Scientist: What surface does the binder cover on this universal stress protein from Planctomycetia?

Colleague: A largely hydrophobic loop and the helix after it, which has a row of glutamates. The structures and outcomes here are computed, so real binding may differ.

Scientist: The target sequence is MKILLAIDGSHCSETAINEVCSRPWPPNTEVEVFTVIHATVPAVYDPFFVGFAIHAELLEEERKIAPQRADAAAKQIREARSDLTVSIKILEGSPKVLIVEEAERWGADLVLIGSHGYGPAKRFLLGSVSHAVVLHAPCSVEVVRNRLTQAATENTER

The starting design, a 63-residue helical minibinder, is ESYLERLYRVARRVYRRIERELEAVLAAGRNDPASRLMIWILREQAKVARMKMAEIKRQMAQQ

The two are predicted to dock like this:
Amino acid sequence: MKILLAIDGSHCSETAINEVCSRPWPPNTEVEVFTVIHATVPAVYDPFFVGFAIHAELLEEERKIAPQRADAAAKQIREARSDLTVSIKILEGSPKVLIVEEAERWGADLVLIGSHGYGPAKRFLLGSVSHAVVLHAPCSVEVVRNRLTQAATENTER
Amino acid sequence: ESYLERLYRVARRVYRRIERELEAVLAAGRNDPASRLMIWILREQAKVARMKMAEIKRQMAQQ
């Protein structure tokens, strides 16, 4: 079985990693830890290209952090599950597009993804990336939710 | 460090760089047209940077 584990370092991604570690899988299951280097800056009136400068610097930081995040996730899975074959792939671009394309290219049987990245969890039950992946992936998609994060958010949002 | 926290820190770093450039141009004390244009541009860039930082803070408060 081929599992594409899409991670972005959010709490929902951590829950997805834990799901891979704790759940029974068929023999000879392969896990690809897949991370997309990407940056987004709020769209406000910007005739002087300040947002472009912020985007470029944030993207450079993401290029340094993404490999570390992928390595940590793969290490966590390998230590918990010696029966799984774990690989890493890192691309730069649009997560919505690249997760779907990688699932097709690699022949994934399942895409495992967190329900949200860093956006407002209460207002949107499914983040924009996971929503696009559910609609367009060539295989089954499992969306993992973080019940502890939802409880903390509810207590904060009175 | 969350993504929005990193975004804010990067935005603040860009803002501080704009402010330092503005301070340096003002300290040079030149009054030619090119210097006046540079001061105006840097002030406008500082305004945009503050607007983006405020928007990021607003998004952080919604988490």

The first variant has R to L at position 13, E to A at 44 and M to Y at 51. Is predicted binding tighter, looser or the same?

Colleague: About the same, so the starting design remains the current lead. Binder position 13, in the first helix, trades salt bridges with target E57 and E61 for a faint touch on E57, suggesting those bridges are dispensable. In the second helix, A44 still meets target F48, and position 51 stays out of steady contact.

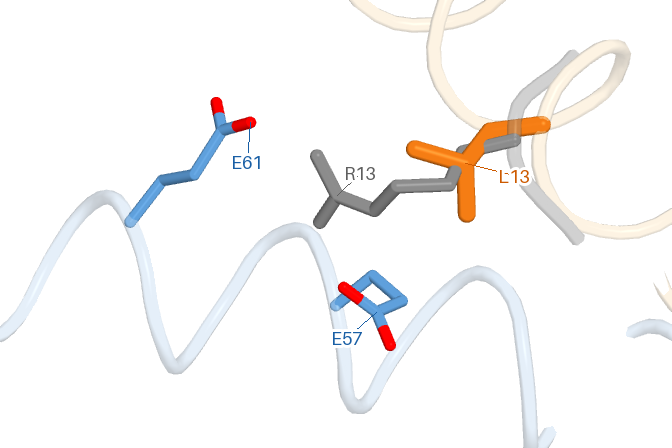
R to L at position 13 beside target E57 and E61, with the old side chain gray, the new one orange and target residues blue. The close-ups each come from a single predicted structure, whose polar contacts are dashed; the text goes by what most predictions agree on, which may be fewer bonds.

Scientist: What do K to Y at position 52 and E to D at 55 do to predicted affinity?

Colleague: They raise it greatly, and this becomes the current lead. The lysine had a salt bridge with target D46 and a hydrogen bond to the P42 backbone. The tyrosine hydrogen-bonds to D46 and nestles among target V41, P42, V44, V50, G51 and I54. Binder D55 keeps target P42 but loses V44, which binder M51 picks up. A ring filling this hydrophobic pocket seems the likelier cause, though both mutations arrive together.

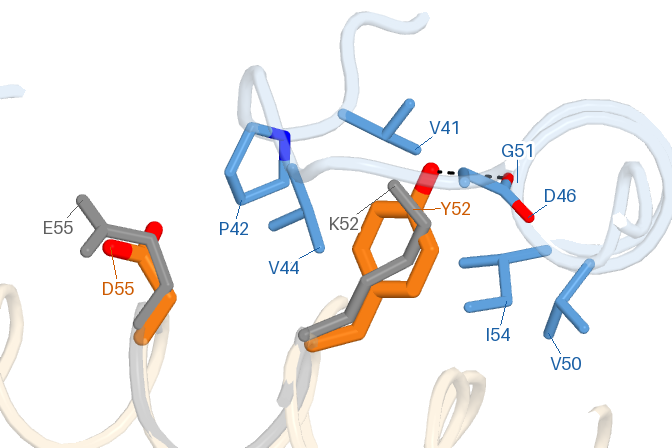
K to Y at position 52 and E to D at 55, with target V41, P42, V44, D46, V50, G51 and I54.

Scientist: Do V to Q at position 14 and Q to Y at 62 weaken or strengthen modelled binding?

Colleague: They weaken it, so both are dropped. Binder Q14 keeps the valine's contacts with target A53 and I54 and adds a hydrogen bond to E57, but binder R17 loses its salt bridge to that glutamate. A polar amide may suit this hydrophobic spot poorly. Binder position 62 has no steady contact either way.

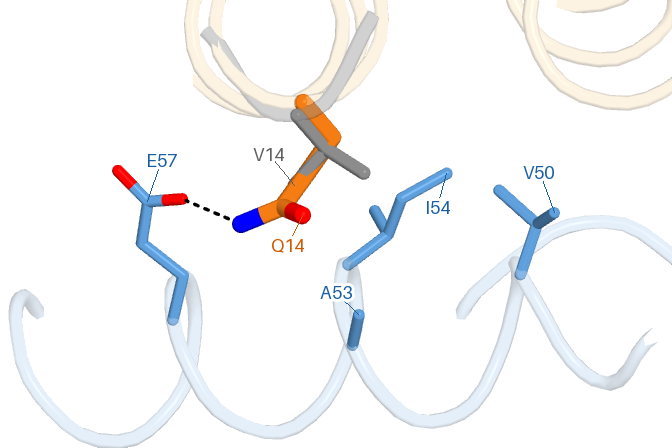
V to Q at position 14, with target V50, A53, I54 and E57.

Scientist: Classify R to K at position 13 with A to H at 49: stronger binder, weaker binder or no change?

Colleague: A much weaker binder, by prediction, so the current lead stays. K13 keeps the bridge to target E57 but not E61. H49 presses against target V50, which the alanine only grazed, and binder Y3 and L7 lose target L58 and P42, respectively. Since leucine at 13 was tolerated earlier, I suspect crowding by the histidine.

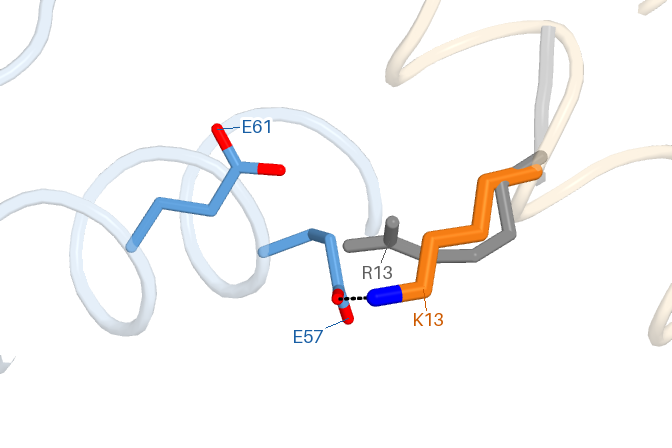
R to K at position 13, with target E57 and E61.

Scientist: How should L to A at position 7, E to M at 19 and E to Q at 44 compare with the current lead?

Colleague: Binding is likely improved, and all three carry forward. Binder position 7 gives up target P42 and just brushes L58, while nearby binder Y3 gains target E62. Q44 lies against target F48 as the glutamate did, and position 19 stays off the interface. Shedding two negative charges might help against an acidic surface, but the contacts don't clearly explain the gain.

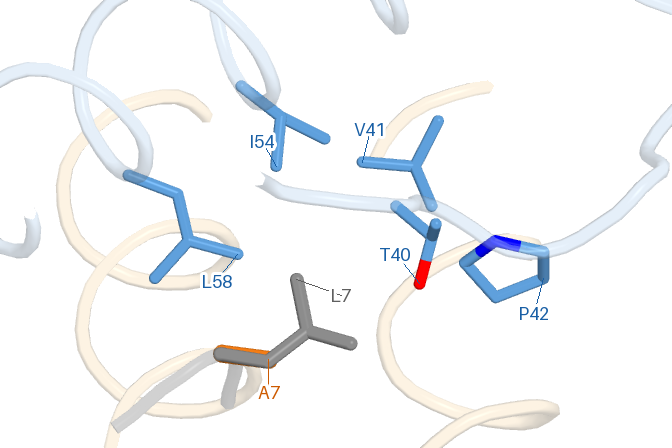
L to A at position 7, with target T40, V41, P42, I54 and L58.

Scientist: What's the verdict on Q to E at position 44, Q to M at 45 and Q to M at 59?

Colleague: Predicted binding is about the same, and none is kept. Binder position 44 still touches target F48, and 45 still touches F48 and V50. Binder M59 settles more firmly on target P42 and I41 gains target F48, while binder I18 loses target V50. Extra hydrophobic contact here brings no evident net benefit.

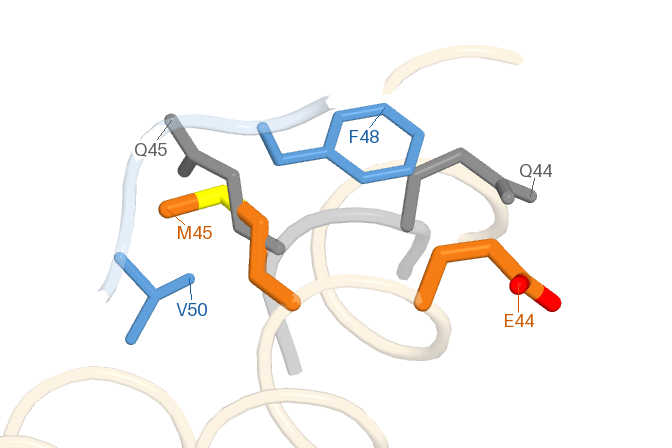
Q to M at position 45 and Q to E at 44, with target F48 and V50.

Scientist: What happens to affinity with R to E at position 17 and V to Y at 48?

Colleague: It's predicted to fall, so the current lead stands. Binder position 17 loses its salt bridge with target E57, and a glutamate there could be repelled. Binder Y48 adds target P47 and F48 to the valine's D46 and V50, but binder I18 and M51 lose their contacts. Either the reversed charge or the bulk could be responsible.

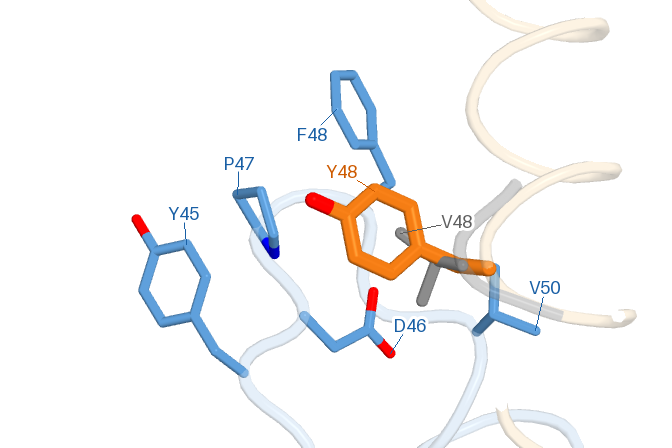
V to Y at position 48, with target Y45, D46, P47, F48 and V50.

Scientist: Do Q to E at position 44 and Y to K at 52 strengthen or weaken binding?

Colleague: They weaken it sharply in the prediction and are discarded. The model cannot place this binder reliably, so there are no new contacts to read. Glutamate at 44 has appeared in well-placed designs, which points to the loss of the tyrosine from its pocket. Yet the starting design docked with lysine there, so context seems to matter too.

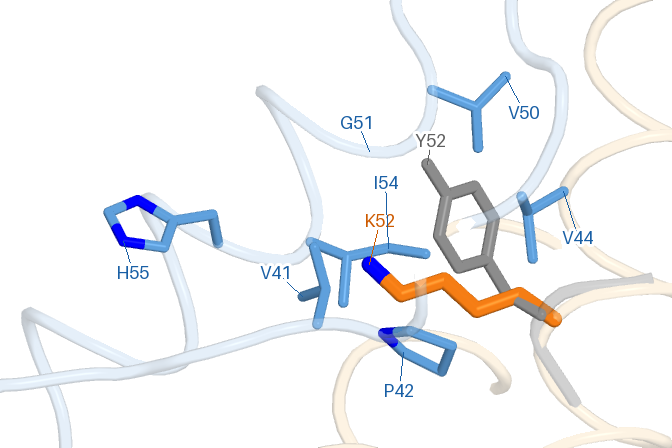
Y to K at position 52, laid onto the earlier design's pose, with target V41, P42, V44, V50, G51, I54 and H55.

Scientist: Where do W to F at position 40 and Y to R at 52 belong: stronger, weaker or unchanged?

Colleague: Far weaker, as computed, and neither is kept. Again no trustworthy binding arrangement emerges. Binder W40 had rested against target F48, and a smaller ring might cover it less well. I lean toward position 52 as the cause, since arginine, like lysine, offers a flexible, charged chain to a mostly nonpolar pocket.

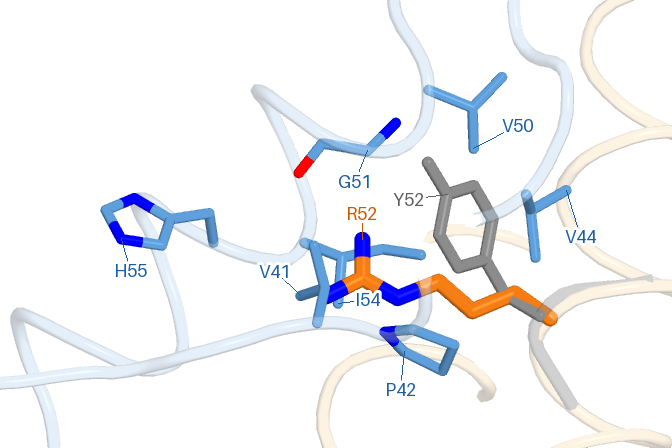
Y to R at position 52, laid onto the earlier design's pose, with target V41, P42, V44, V50, G51, I54 and H55.

Scientist: What's the expected outcome of A to V at position 49 and Y to I at 52?

Colleague: Binding is likely much impaired, so the current lead holds. Binder I52 keeps target V41, P42, V44 and I54, but loses V50, G51 and the hydrogen bond to D46. Binder V49 now meets target V50 and I54, while binder V14, I18 and M51 each lose a contact. Hydrophobicity alone seems insufficient at 52, and the larger residue at 49 may nudge the helices out of place.

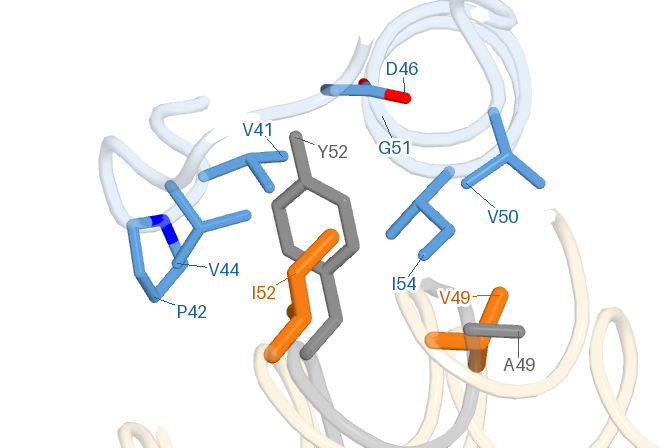
Y to I at position 52 and A to V at 49, with target V41, P42, V44, D46, V50, G51 and I54.

Scientist: Tighter, looser or the same with N to D at position 31 and I to K at 39?

Colleague: Essentially the same in the model, and the current lead is unchanged. Binder position 31 is in the connecting loop and 39 is in the second helix. Neither steadily touches the target before or after, which probably explains why the new charges matter so little.

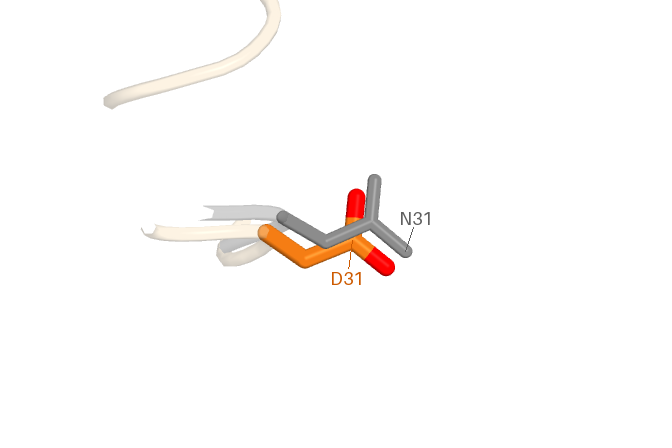
N to D at position 31, with no target residue close enough to be drawn.

Scientist: How does affinity respond to Q to V at position 45 and I to Y at 56?

Colleague: The prediction leaves it about level, so neither carries forward. Binder Y56 keeps target P42 and adds a hydrogen bond to the T40 backbone. The shorter V45 holds target F48 but loses V50, and binder V14, I18 and W40 also shed contacts. The gains and losses may cancel.

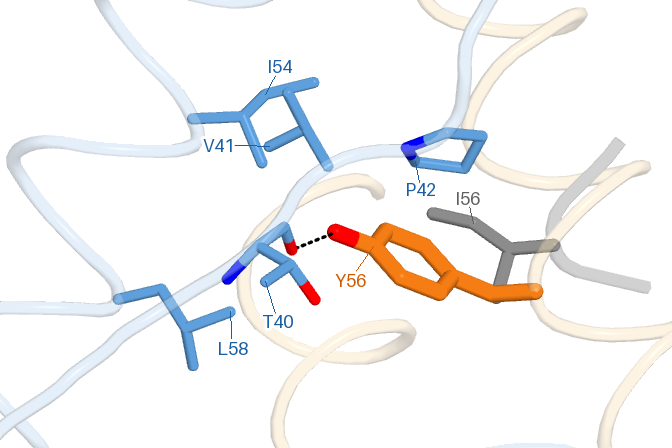
I to Y at position 56, with target T40, V41, P42, I54 and L58.

Scientist: Is binding weakened or strengthened by A to R at position 7, R to H at 13 and Q to M at 45?

Colleague: Weakened, the model says, so these are set aside. Binder R7 reaches target L58 and hydrogen-bonds to the T40 backbone, while binder Y3 loses its own bond to T40 and its contacts with L58 and E62. The arginine may be displacing it. H13 swaps two salt bridges for a hydrogen bond to target E57, and M45 keeps the glutamine's partners.

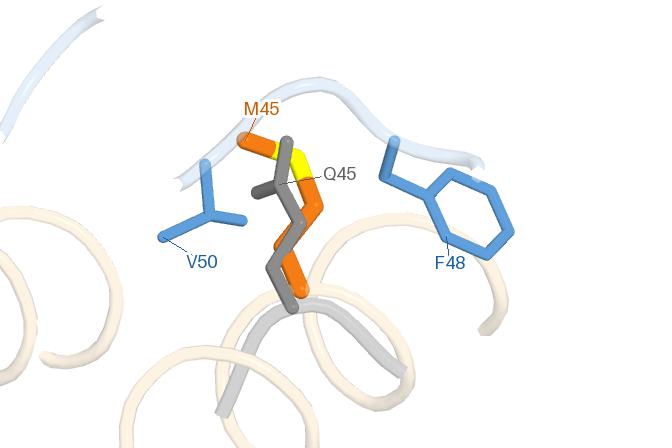
Q to M at position 45, with target F48 and V50.

Scientist: Sort Q to R at position 45 with D to E at 55: stronger, weaker or no change?

Colleague: A stronger predicted binder, and it becomes the current lead. Binder R45 keeps target F48 and V50 and adds a hydrogen bond to the F48 backbone, combining a long nonpolar stem with a polar tip. Binder E55, the original residue, reaches target V44 again as well as P42. Either mutation could contribute.

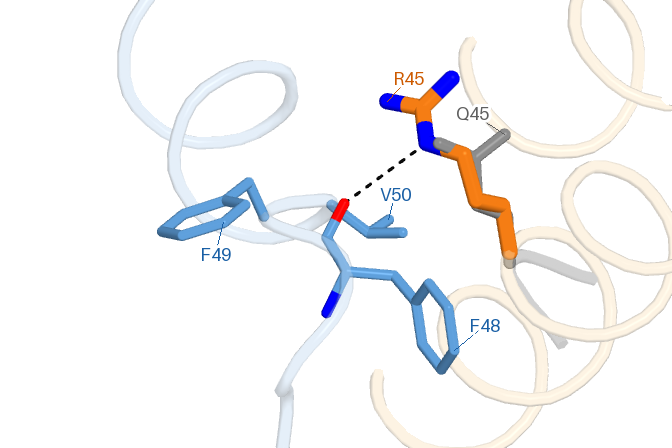
Q to R at position 45, with target F48, F49 and V50.

Scientist: Against that lead, what's expected of Q to M at position 44 and Y to I at 52?

Colleague: Binding is likely impaired, and both are dropped. Binder M44 keeps target F48. I52 touches target V41, V44, V50 and I54 but loses P42, G51 and D46, and binder M51 and E55 both lose target V44. Isoleucine is shorter than tyrosine and has no hydroxyl, so it probably fills the pocket incompletely.

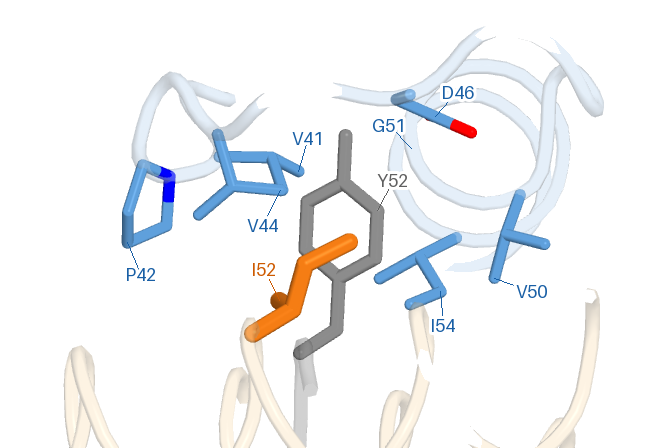
Y to I at position 52, with target V41, P42, V44, D46, V50, G51 and I54.

Scientist: And the verdict on Y to D at position 3 with R to Y at 9?

Colleague: Looser predicted binding, so the current lead stays. Binder Y3 had hydrogen-bonded to the target's T40 backbone and lain against L58, E62 and Y118, while R9 bridged to target E61. Neither replacement makes steady contact. Both losses could matter, and aspartate near target E62 may add repulsion.

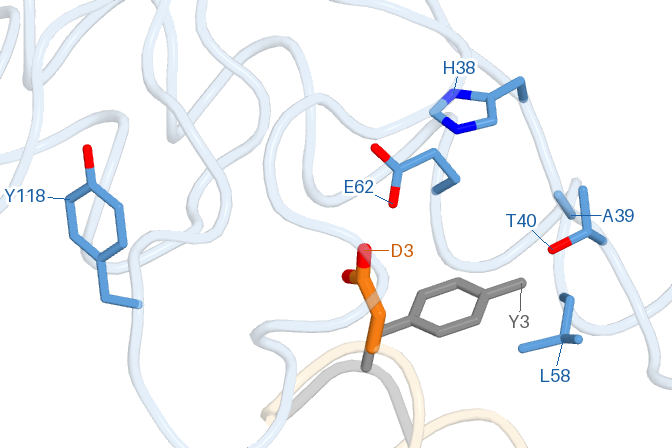
Y to D at position 3, with target H38, A39, T40, L58, E62 and Y118.

Scientist: Which design comes out best overall?

Colleague: The current lead, with this sequence: ESYLERAYRVARRVYRRIMRELEAVLAAGRNDPASRLMIWILRQRAKVARMYMAEIKRQMAQQ

It carries L to A at position 7, E to M at 19, E to Q at 44, Q to R at 45 and K to Y at 52. Its interface is confidently modelled, and it is predicted to bind far better than the start.

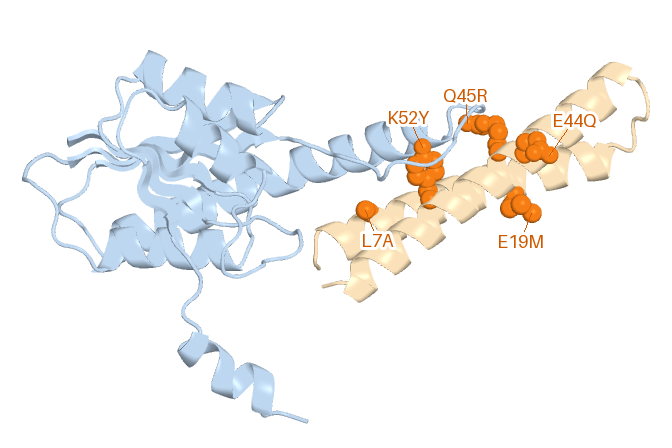
The whole final complex, with the target pale blue, the binder pale orange and side chains that differ from the start as orange spheres.

Scientist: So what does this target want from a binder?

Colleague: Above all, the predictions favor tyrosine at binder position 52, filling the hydrophobic pocket and hydrogen-bonding to target D46. Around it they favor arginine at 45 together with glutamate at 55, along the target loop, while position 44 tolerates several side chains. On the first helix, they favor Y3 near target T40 and L58, small nonpolar residues at 7 and 14, and arginines at 9 and 17 facing the glutamates.

They disfavor lysine, arginine or isoleucine at 52. More tentatively, since the mutations came in groups, they argue against extra bulk at 48 or 49, arginine at 7, glutamine at 14 and acidic residues at 3 or 17.